Sequence changes in a 90-residue minibinder against an AraC family transcriptional regulator

The target is an AraC family transcriptional regulator from Micrococcales, and the chain used here may be a single domain of the full protein. Regulators of this family typically bind DNA through helix-turn-helix motifs. The structures below are models and the binding outcomes are calculated from them; no experiment has yet tested either.

Target sequence: MIVAAFRRDLARPWSMARLSRQANLSTSQLTRAFNSAYGVSPMRLLARLRVEGLAELLQTTNWTVQECAAAVGWHDADHAAKMMKHIYGITPSEFRKAARSSPW

Starting binder sequence: DNDDMLRLVAYMIRLFRRLPGRLYRELFREFSEDLIAINAIRERNDGDDDGEEERRRRIRETKRKMRREVRERAGINGEEEEEEEEEEER

The two are predicted to dock like this:
């Protein structure tokens, strides 16, 4: 399954061509199937999964935002921050502050 | 501007922090879509009163779901077996 593949290797430079090859579907077939199942395109779903992984790393590591971003496949912290802000409405710094404001 | 999102995330983390890490990750993934949906309401409505009320309603609903899921998952950790017997007497 493509979602399981994404979760297994978030940082891979995924593309529609690579996904089509793995799924044995044309890019049109793949996009249609994904929109039917998930309501978004494959690359938009990947971005959502990368933000999820970023949030997990922000909570479980002392890594810099840059290091966390690289681990999910984004090559700089500014891009990761823009993506997280777009998807969750808050930045990585804000997320980490919220997690650390919890005493535990 | 995004105080509601910050507060919701802080609330979620506060509820989930008592769970084993695997359950935390499962619940976080489940509620990630709710965070996305709530944030999307802000982007579309430009601060319209109807949109803000829908957003607050969704936030309250999401918090209730979070509390329910934590309660059910905490029961799975073994304490639920004894408490279920006591509660079923009702």

The site on the target is built mostly from helices, with target residues Arg7, Arg48, Glu52, Ala55, Glu56, Gln59, Lys85 to Tyr88, Glu94, Phe95, Ala98, Ala99 and Ser101, plus the loop residues Gly89, Ile90, Ser102 and Trp104. It is therefore mixed in character: an apolar strip around Tyr88, Ile90, Phe95 and the alanines, edged by charged and polar groups.

The starting binder covers this site with its first two helices. From helix 1, Leu6 lies against target Glu94, Val9 against Ile90 and Phe95, Ile13 against Phe95 and Ala99, and Arg17 against Trp104. From helix 2, Phe28 reaches Glu52, Ala55, Tyr88 and Phe95, while Leu35 and Ile36 cover the area around Tyr88. Polar contacts come from Asn2, Tyr24, Ser32 and Asn39. Each variant below is compared with the best design so far, which at the outset is this starting binder.

The first variant carries the mutation Asp46Ala, in a binder loop. Predicted binding is essentially unchanged, and the starting binder remains the best design so far. Neither the aspartate nor the alanine makes a lasting contact with the target, so the loss of a negative charge here probably goes unfelt at the interface.

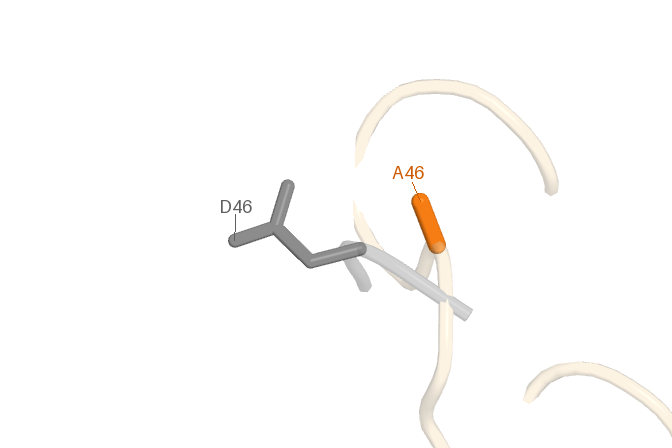
Close-up of Asp46Ala, with the old side chain in gray and the new one in orange; the target is colored blue in these views, but none of its residues is close enough to be drawn. Dashes in these pictures mark polar contacts in a single prediction; a bond that most other predictions lack is treated as absent in the text.

The mutation Met5Phe is made in helix 1 of the starting binder. Predicted binding is sharply reduced, and the mutation is not kept. Met5 makes only light contact with target Tyr88 and Ile90. With phenylalanine the model no longer settles on a reliable placement, so no new contacts can be described. The rigid aromatic ring may be harder to accommodate than the flexible methionine.

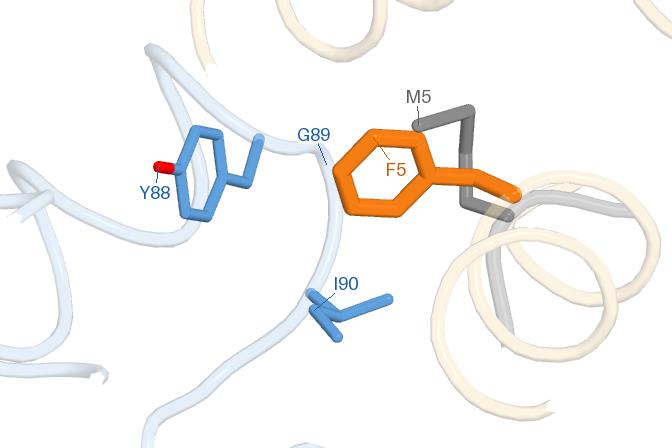
Close-up of Met5Phe, laid onto the earlier design's pose, with target residues Tyr88, Gly89 and Ile90.

The next variant combines Leu6Arg in helix 1 with Arg29Glu and Ile36Asp in helix 2. The set is computed to be strongly unfavorable, and the starting binder stays in place. Before the change, Leu6 touches target Glu94, Arg29 sits near the like-charged Arg7, and Ile36 lies against Arg48, Ile87 and Tyr88. The variant has no dependable bound model. A charged Asp36 beside Ile87 and Tyr88 is one plausible cost, but the three mutations cannot be separated.

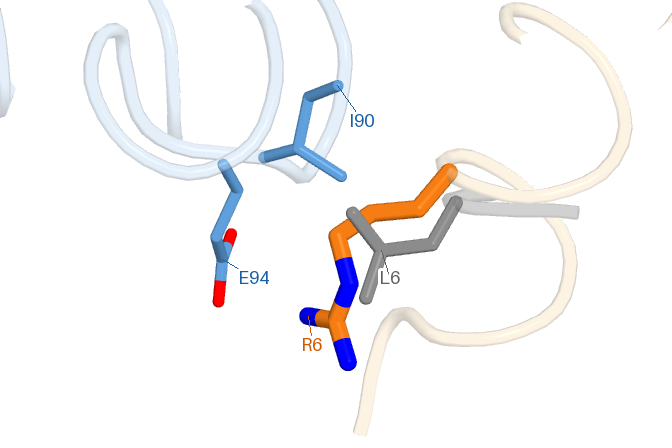
Close-up of Leu6Arg, laid onto the earlier design's pose, with target residues Ile90 and Glu94.

Glu43Leu replaces an acidic residue near the end of helix 2. Predicted binding shows no real change, and the best design so far is still the starting binder. Glu43 has no stable target contact, and Leu43 gains only a grazing one with target His86. So slight a contact would be expected to add little.

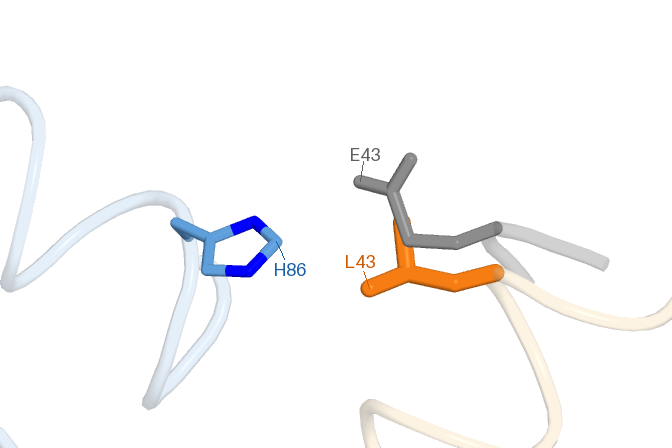
Close-up of Glu43Leu, with target residue His86.

Another triple variant joins Met5Leu, Arg29Tyr and Ile36Leu. Predicted binding falls steeply, and none of the three is carried forward. Met5 and Ile36 both border target Tyr88, while Arg29 rests against Arg7. The leucines keep both positions apolar, so a loss of greasy character there does not account for the result. Changes in side-chain shape, or the loss of the arginine, may matter, but without a trustworthy pose the contacts do not say which.

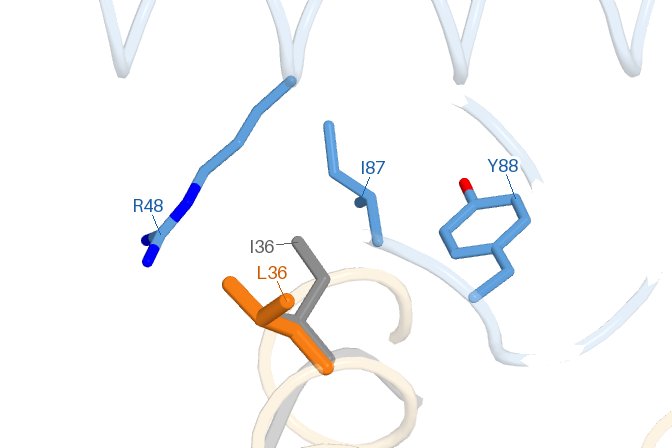
Close-up of Ile36Leu, laid onto the earlier design's pose, with target residues Arg48, Ile87 and Tyr88.

Ser32Met is a single mutation in the middle of helix 2. Predicted binding is reduced, so Ser32 is retained. The serine hydrogen-bonds to target Glu52 and Tyr88. Met32 covers more surface, touching Arg48, Glu52, Ile87 and Tyr88, but gives up both hydrogen bonds. Elsewhere, binder Arg29 gains a salt bridge with Glu52 while Phe28 loses its contact with that residue. The likeliest reading is that added apolar contact does not repay the lost polar ones.

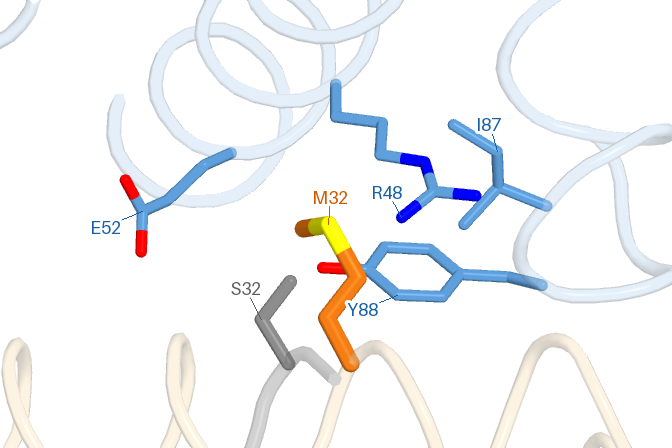
Close-up of Ser32Met, with target residues Arg48, Glu52, Ile87 and Tyr88.

Arg29Trp, also in helix 2, removes a positive charge that sits close to target Arg7. Even so, predicted binding drops severely, and the arginine stays. Trp29 contacts target Leu45 and Arg48 instead of Arg7. Binder Glu33 gains a salt bridge with Arg48, but Phe28 loses Glu52 and Ala55, and Ser32 loses its hydrogen bond to Glu52. The large indole probably disturbs its neighbors more than the relieved charge repulsion helps.

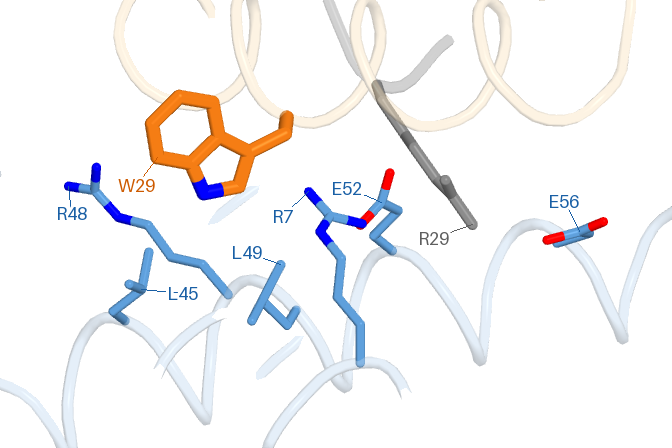
Close-up of Arg29Trp, with target residues Arg7, Leu45, Arg48, Leu49, Glu52 and Glu56.

Asn39Gln lengthens a side chain in helix 2 while keeping its amide group. It is computed to be highly unfavorable, and Asn39 is kept. The asparagine hydrogen-bonds to the backbone of target His86 and lies against Tyr88. Gln39 touches Ile87, Tyr88 and Gly89 but no longer makes that hydrogen bond, and Phe28 loses contact with Glu52. The same chemistry on a longer chain seems not to be equivalent here, which suggests that length matters.

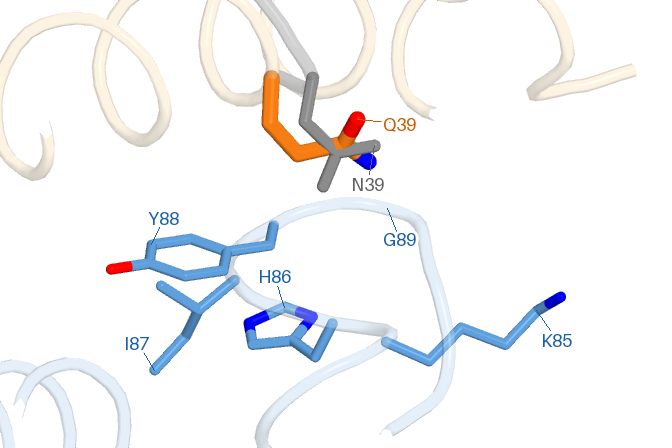
Close-up of Asn39Gln, with target residues Lys85, His86, Ile87, Tyr88 and Gly89.

Leu35Phe puts an aromatic ring at a helix 2 position that faces target Tyr88. Predicted binding is greatly reduced, and Leu35 remains. Phe35 still contacts Tyr88, so the direct contact is not what disappears. The change shows next door, where Ser32 loses its hydrogen bonds to Glu52 and Tyr88 along with its packing against Glu52. The bulkier ring may shift the helix enough to break them.

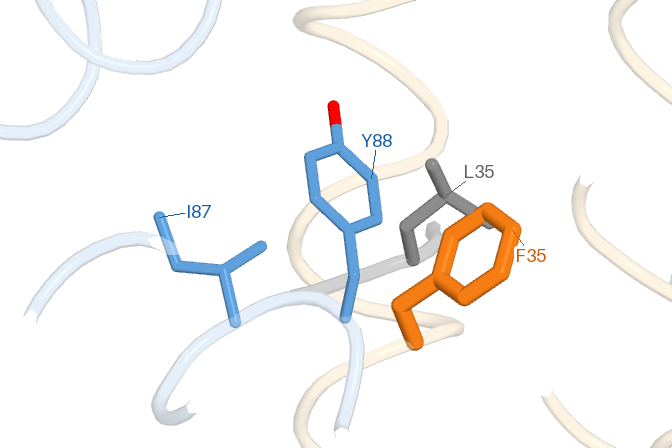
Close-up of Leu35Phe, with target residues Ile87 and Tyr88.

The mutations Asn2Arg, Ala10Trp and Asn39Leu are introduced together. The combination is predicted to bind far less well, and the starting binder is still the reference. Asn2 hydrogen-bonds to the backbone of target Gly89, Ala10 lightly meets Ala98 and Ser102, and Asn39 holds the backbone of His86. No reliable pose emerges for the variant. Leucine cannot replace the hydrogen bond of Asn39, which may contribute, though the other two mutations could be just as costly.

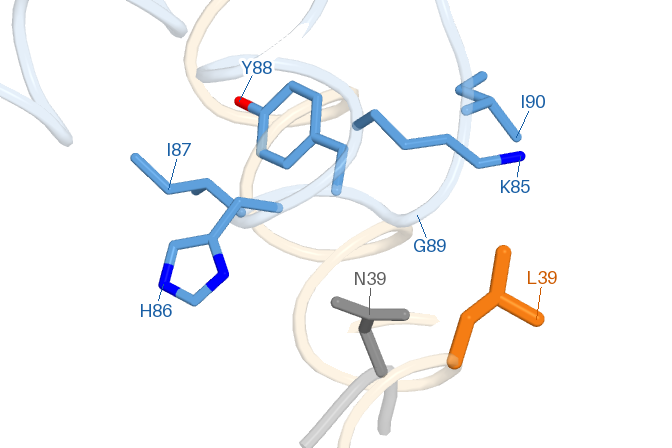
Close-up of Asn39Leu, laid onto the earlier design's pose, with target residues Lys85, His86, Ile87, Tyr88, Gly89 and Ile90.

Asn2Asp, Ile13Leu and Arg57Lys make up the following variant. Predicted binding is much weaker, and all three mutations are dropped. Asn2 bonds to the backbone of Gly89 and Ile13 lies against target Phe95 and Ala99, whereas Arg57, in helix 3, has no steady target contact. The model gives no firm placement to compare. Exchanging a neutral amide for a negative charge at position 2 might weaken that polar contact, but the effect is not isolated.

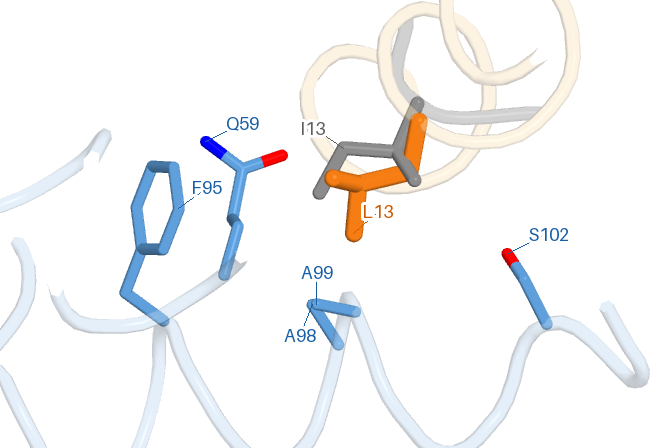
Close-up of Ile13Leu, laid onto the earlier design's pose, with target residues Gln59, Phe95, Ala98, Ala99 and Ser102.

Three helix 1 positions change at once in the variant with Val9Ala, Ile13Leu and Arg17Gln. It is computed to be strongly unfavorable and is set aside. Val9 contacts target Ile90 and Phe95, Ile13 contacts Phe95 and Ala99, and Arg17 lies against Trp104. The bound arrangement of the variant is uncertain. Alanine offers less apolar surface to Phe95 than valine does, a possible part of the loss that cannot be told apart from the rest.

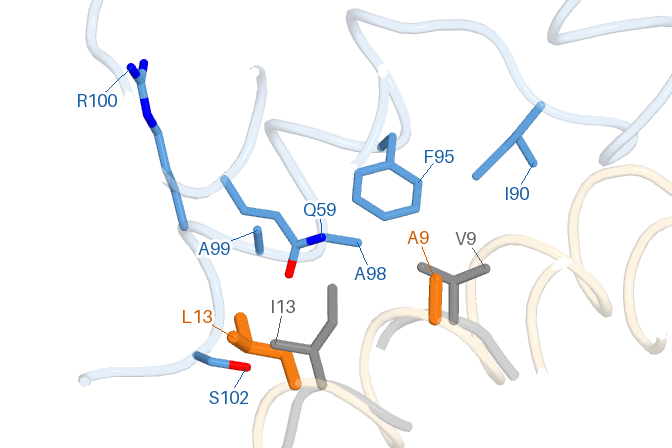
Close-up of Ile13Leu and Val9Ala, laid onto the earlier design's pose, with target residues Gln59, Ile90, Phe95, Ala98, Ala99, Arg100 and Ser102.

Ala10Leu enlarges a small helix 1 side chain. Predicted binding declines sharply, and Ala10 is retained. The alanine lightly touches target Ala98 and Ser102, and Leu10 makes a fuller contact with Ser102. That gain on its own would not predict a loss. Crowding between the helix and the target is a reasonable guess, but the contacts do not show it.

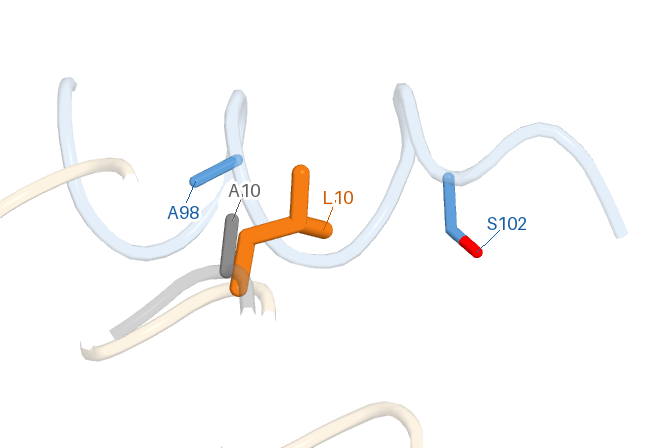
Close-up of Ala10Leu, with target residues Ala98 and Ser102.

Met5Lys, Leu6Asn and Tyr24Trp are tried as a set. Predicted binding is again far lower, leaving the starting binder as the best design so far. Met5 borders target Tyr88 and Ile90, Leu6 touches Glu94, and Tyr24 both packs against and hydrogen-bonds to Gln59. No pose of the variant can be trusted. A charged lysine in place of Met5, near Ile90, may be unwelcome, but the result belongs to the whole set.

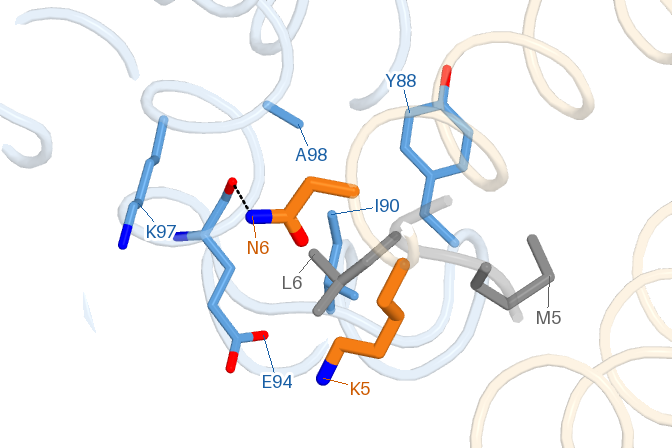
Close-up of Leu6Asn and Met5Lys, with target residues Tyr88, Ile90, Glu94, Lys97 and Ala98.

The next set replaces three arginines: Arg14Val and Arg17Lys in helix 1, and Arg25Gln in helix 2. Predicted binding is severely reduced, and the arginines are all kept. Arg14 brushes target Ser102, Arg17 covers Trp104, and Arg25 lies against Glu56. The variant lacks a well-defined pose. Glutamine removes the positive charge facing Glu56, a plausible loss, although no single mutation can be blamed.

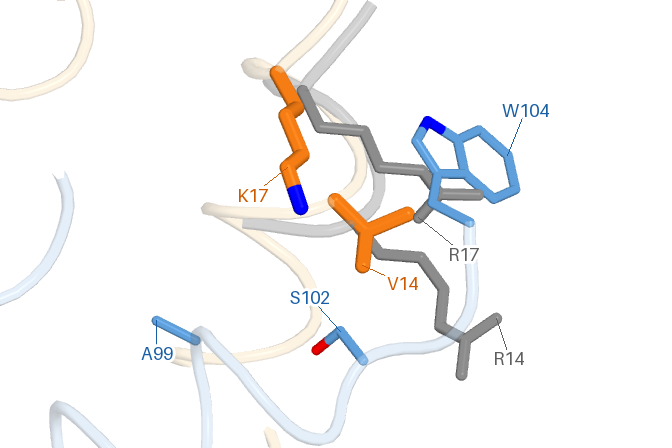
Close-up of Arg17Lys and Arg14Val, with target residues Ala99, Ser102 and Trp104.

Met5Glu is a single mutation that places a negative charge in helix 1. It is computed to be very unfavorable, and Met5 stays. Methionine's light contacts with target Tyr88 and Ile90 are apolar in character, and the glutamate variant yields no dependable pose. A charged group is probably a poor match for this patch.

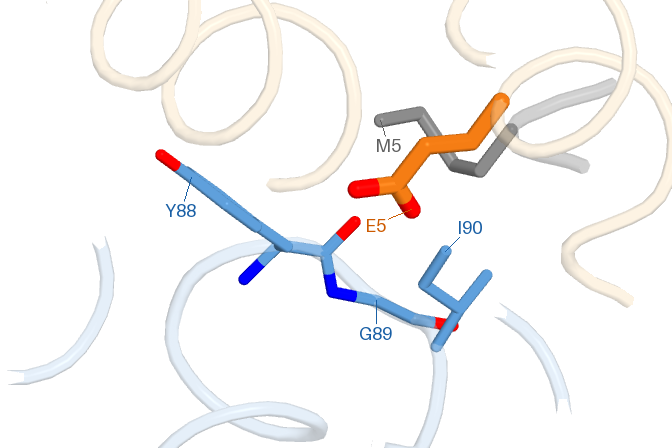
Close-up of Met5Glu, laid onto the earlier design's pose, with target residues Tyr88, Gly89 and Ile90.

Leu6Lys in helix 1 is combined with Ala74Gly in helix 3 and Glu79Ser in helix 4. Predicted binding is improved, and this triple variant becomes the best design so far. Lys6 still lies against target Glu94, now with a positive charge beside a negative one, which may help. Positions 74 and 79 have no steady target contact before or after. Arg29 gains a salt bridge with Glu52, and Val9 exchanges Ile90 for Ala98, while Ile13 loses Phe95 and Phe28 loses Tyr88. The gain belongs to the three mutations jointly.

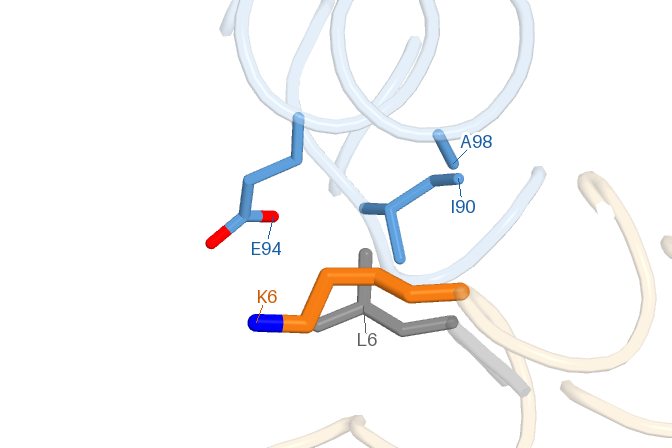
Close-up of Leu6Lys, with target residues Ile90, Glu94 and Ala98.

Ile13Val is made on that triple variant and trims one helix 1 side chain. Predicted binding is improved, and the new design, which keeps Lys6, Gly74 and Ser79, takes over as the best so far. Isoleucine and valine both lie against target Ala99, and Tyr24 loses its packing on Gln59. The listed contacts therefore do not explain the gain; a slightly smaller side chain may simply sit better beside Ala99.

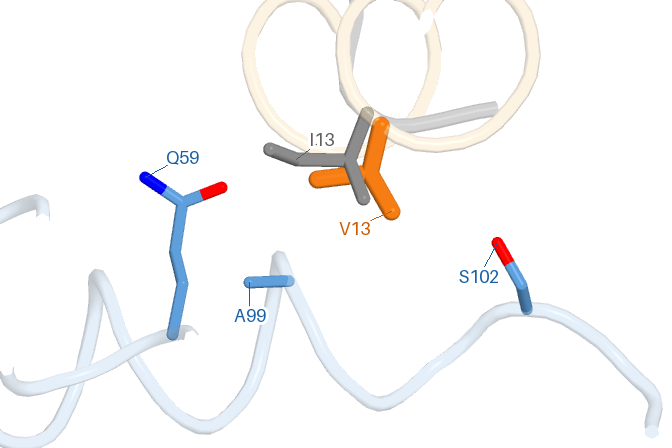
Close-up of Ile13Val, with target residues Gln59, Ala99 and Ser102.

Val13Ile, Gly21Pro and Asn77Asp are then added together, the first restoring the earlier isoleucine. Predicted binding is reduced, and Val13 is kept. Ile13 touches target Gln59 as well as Ala99, but Val9 loses its contact with Ala99. Positions 21 and 77 make no steady target contact. The loss is consistent with the preference for valine seen when position 13 changes alone, though the proline and aspartate may also contribute.

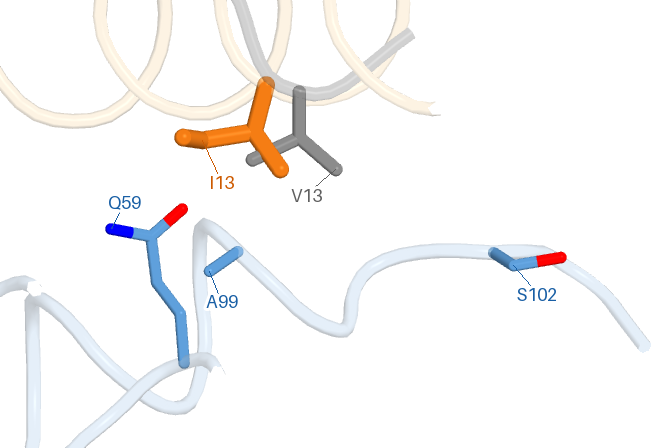
Close-up of Val13Ile, with target residues Gln59, Ala99 and Ser102.

The overall best design is thus the starting binder with Leu6Lys, Ile13Val, Ala74Gly and Glu79Ser. Its predicted binding is far better than that of the start, and its modeled interface is well defined. Lys6 forms a salt bridge with target Glu94, Val9 covers Phe95, Ala98 and Ala99, and Asn39 hydrogen-bonds to the backbone of both His86 and Ile87.

Final binder sequence: DNDDMKRLVAYMVRLFRRLPGRLYRELFREFSEDLIAINAIRERNDGDDDGEEERRRRIRETKRKMRREVRERGGINGSEEEEEEEEEER

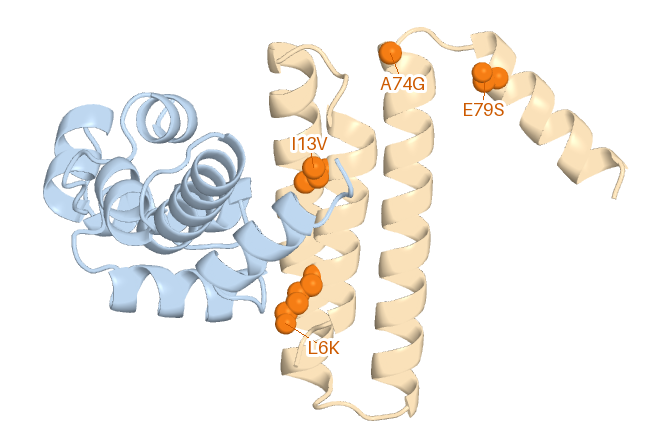
The whole final complex, with the target in pale blue, the binder in pale orange, and the side chains that differ from the start as orange spheres.

Taken together, the predictions favor a binder whose first two helices carry the interface, with compact apolar side chains in the middle and well-placed polar ones around them. In helix 1, methionine is favored at position 5, where phenylalanine and glutamate each fail alone. Lysine at position 6 suits Glu94, although its benefit is seen only alongside two other mutations, and arginine there appears only in a failed set. Valine is preferred to isoleucine at position 13, and position 10 should stay small, since leucine alone is costly.

In helix 2, the predictions favor serine at position 32 and asparagine at position 39 for their hydrogen bonds, leucine rather than phenylalanine at position 35, and arginine rather than tryptophan at position 29, despite nearby Arg7. Asn2, Val9, Arg17, Tyr24, Arg25 and Ile36 all contact the target, but they change only in sets, so keeping them is prudent rather than proven. Phe28 is never varied. What to avoid is added bulk at positions 10, 29 and 35, a negative charge at position 5, and the exchange of a hydrogen-bonding side chain for mere apolar contact. Positions 43 and 46, at the edge of the interface or beyond it, tolerate the single changes tried and offer little to gain from them.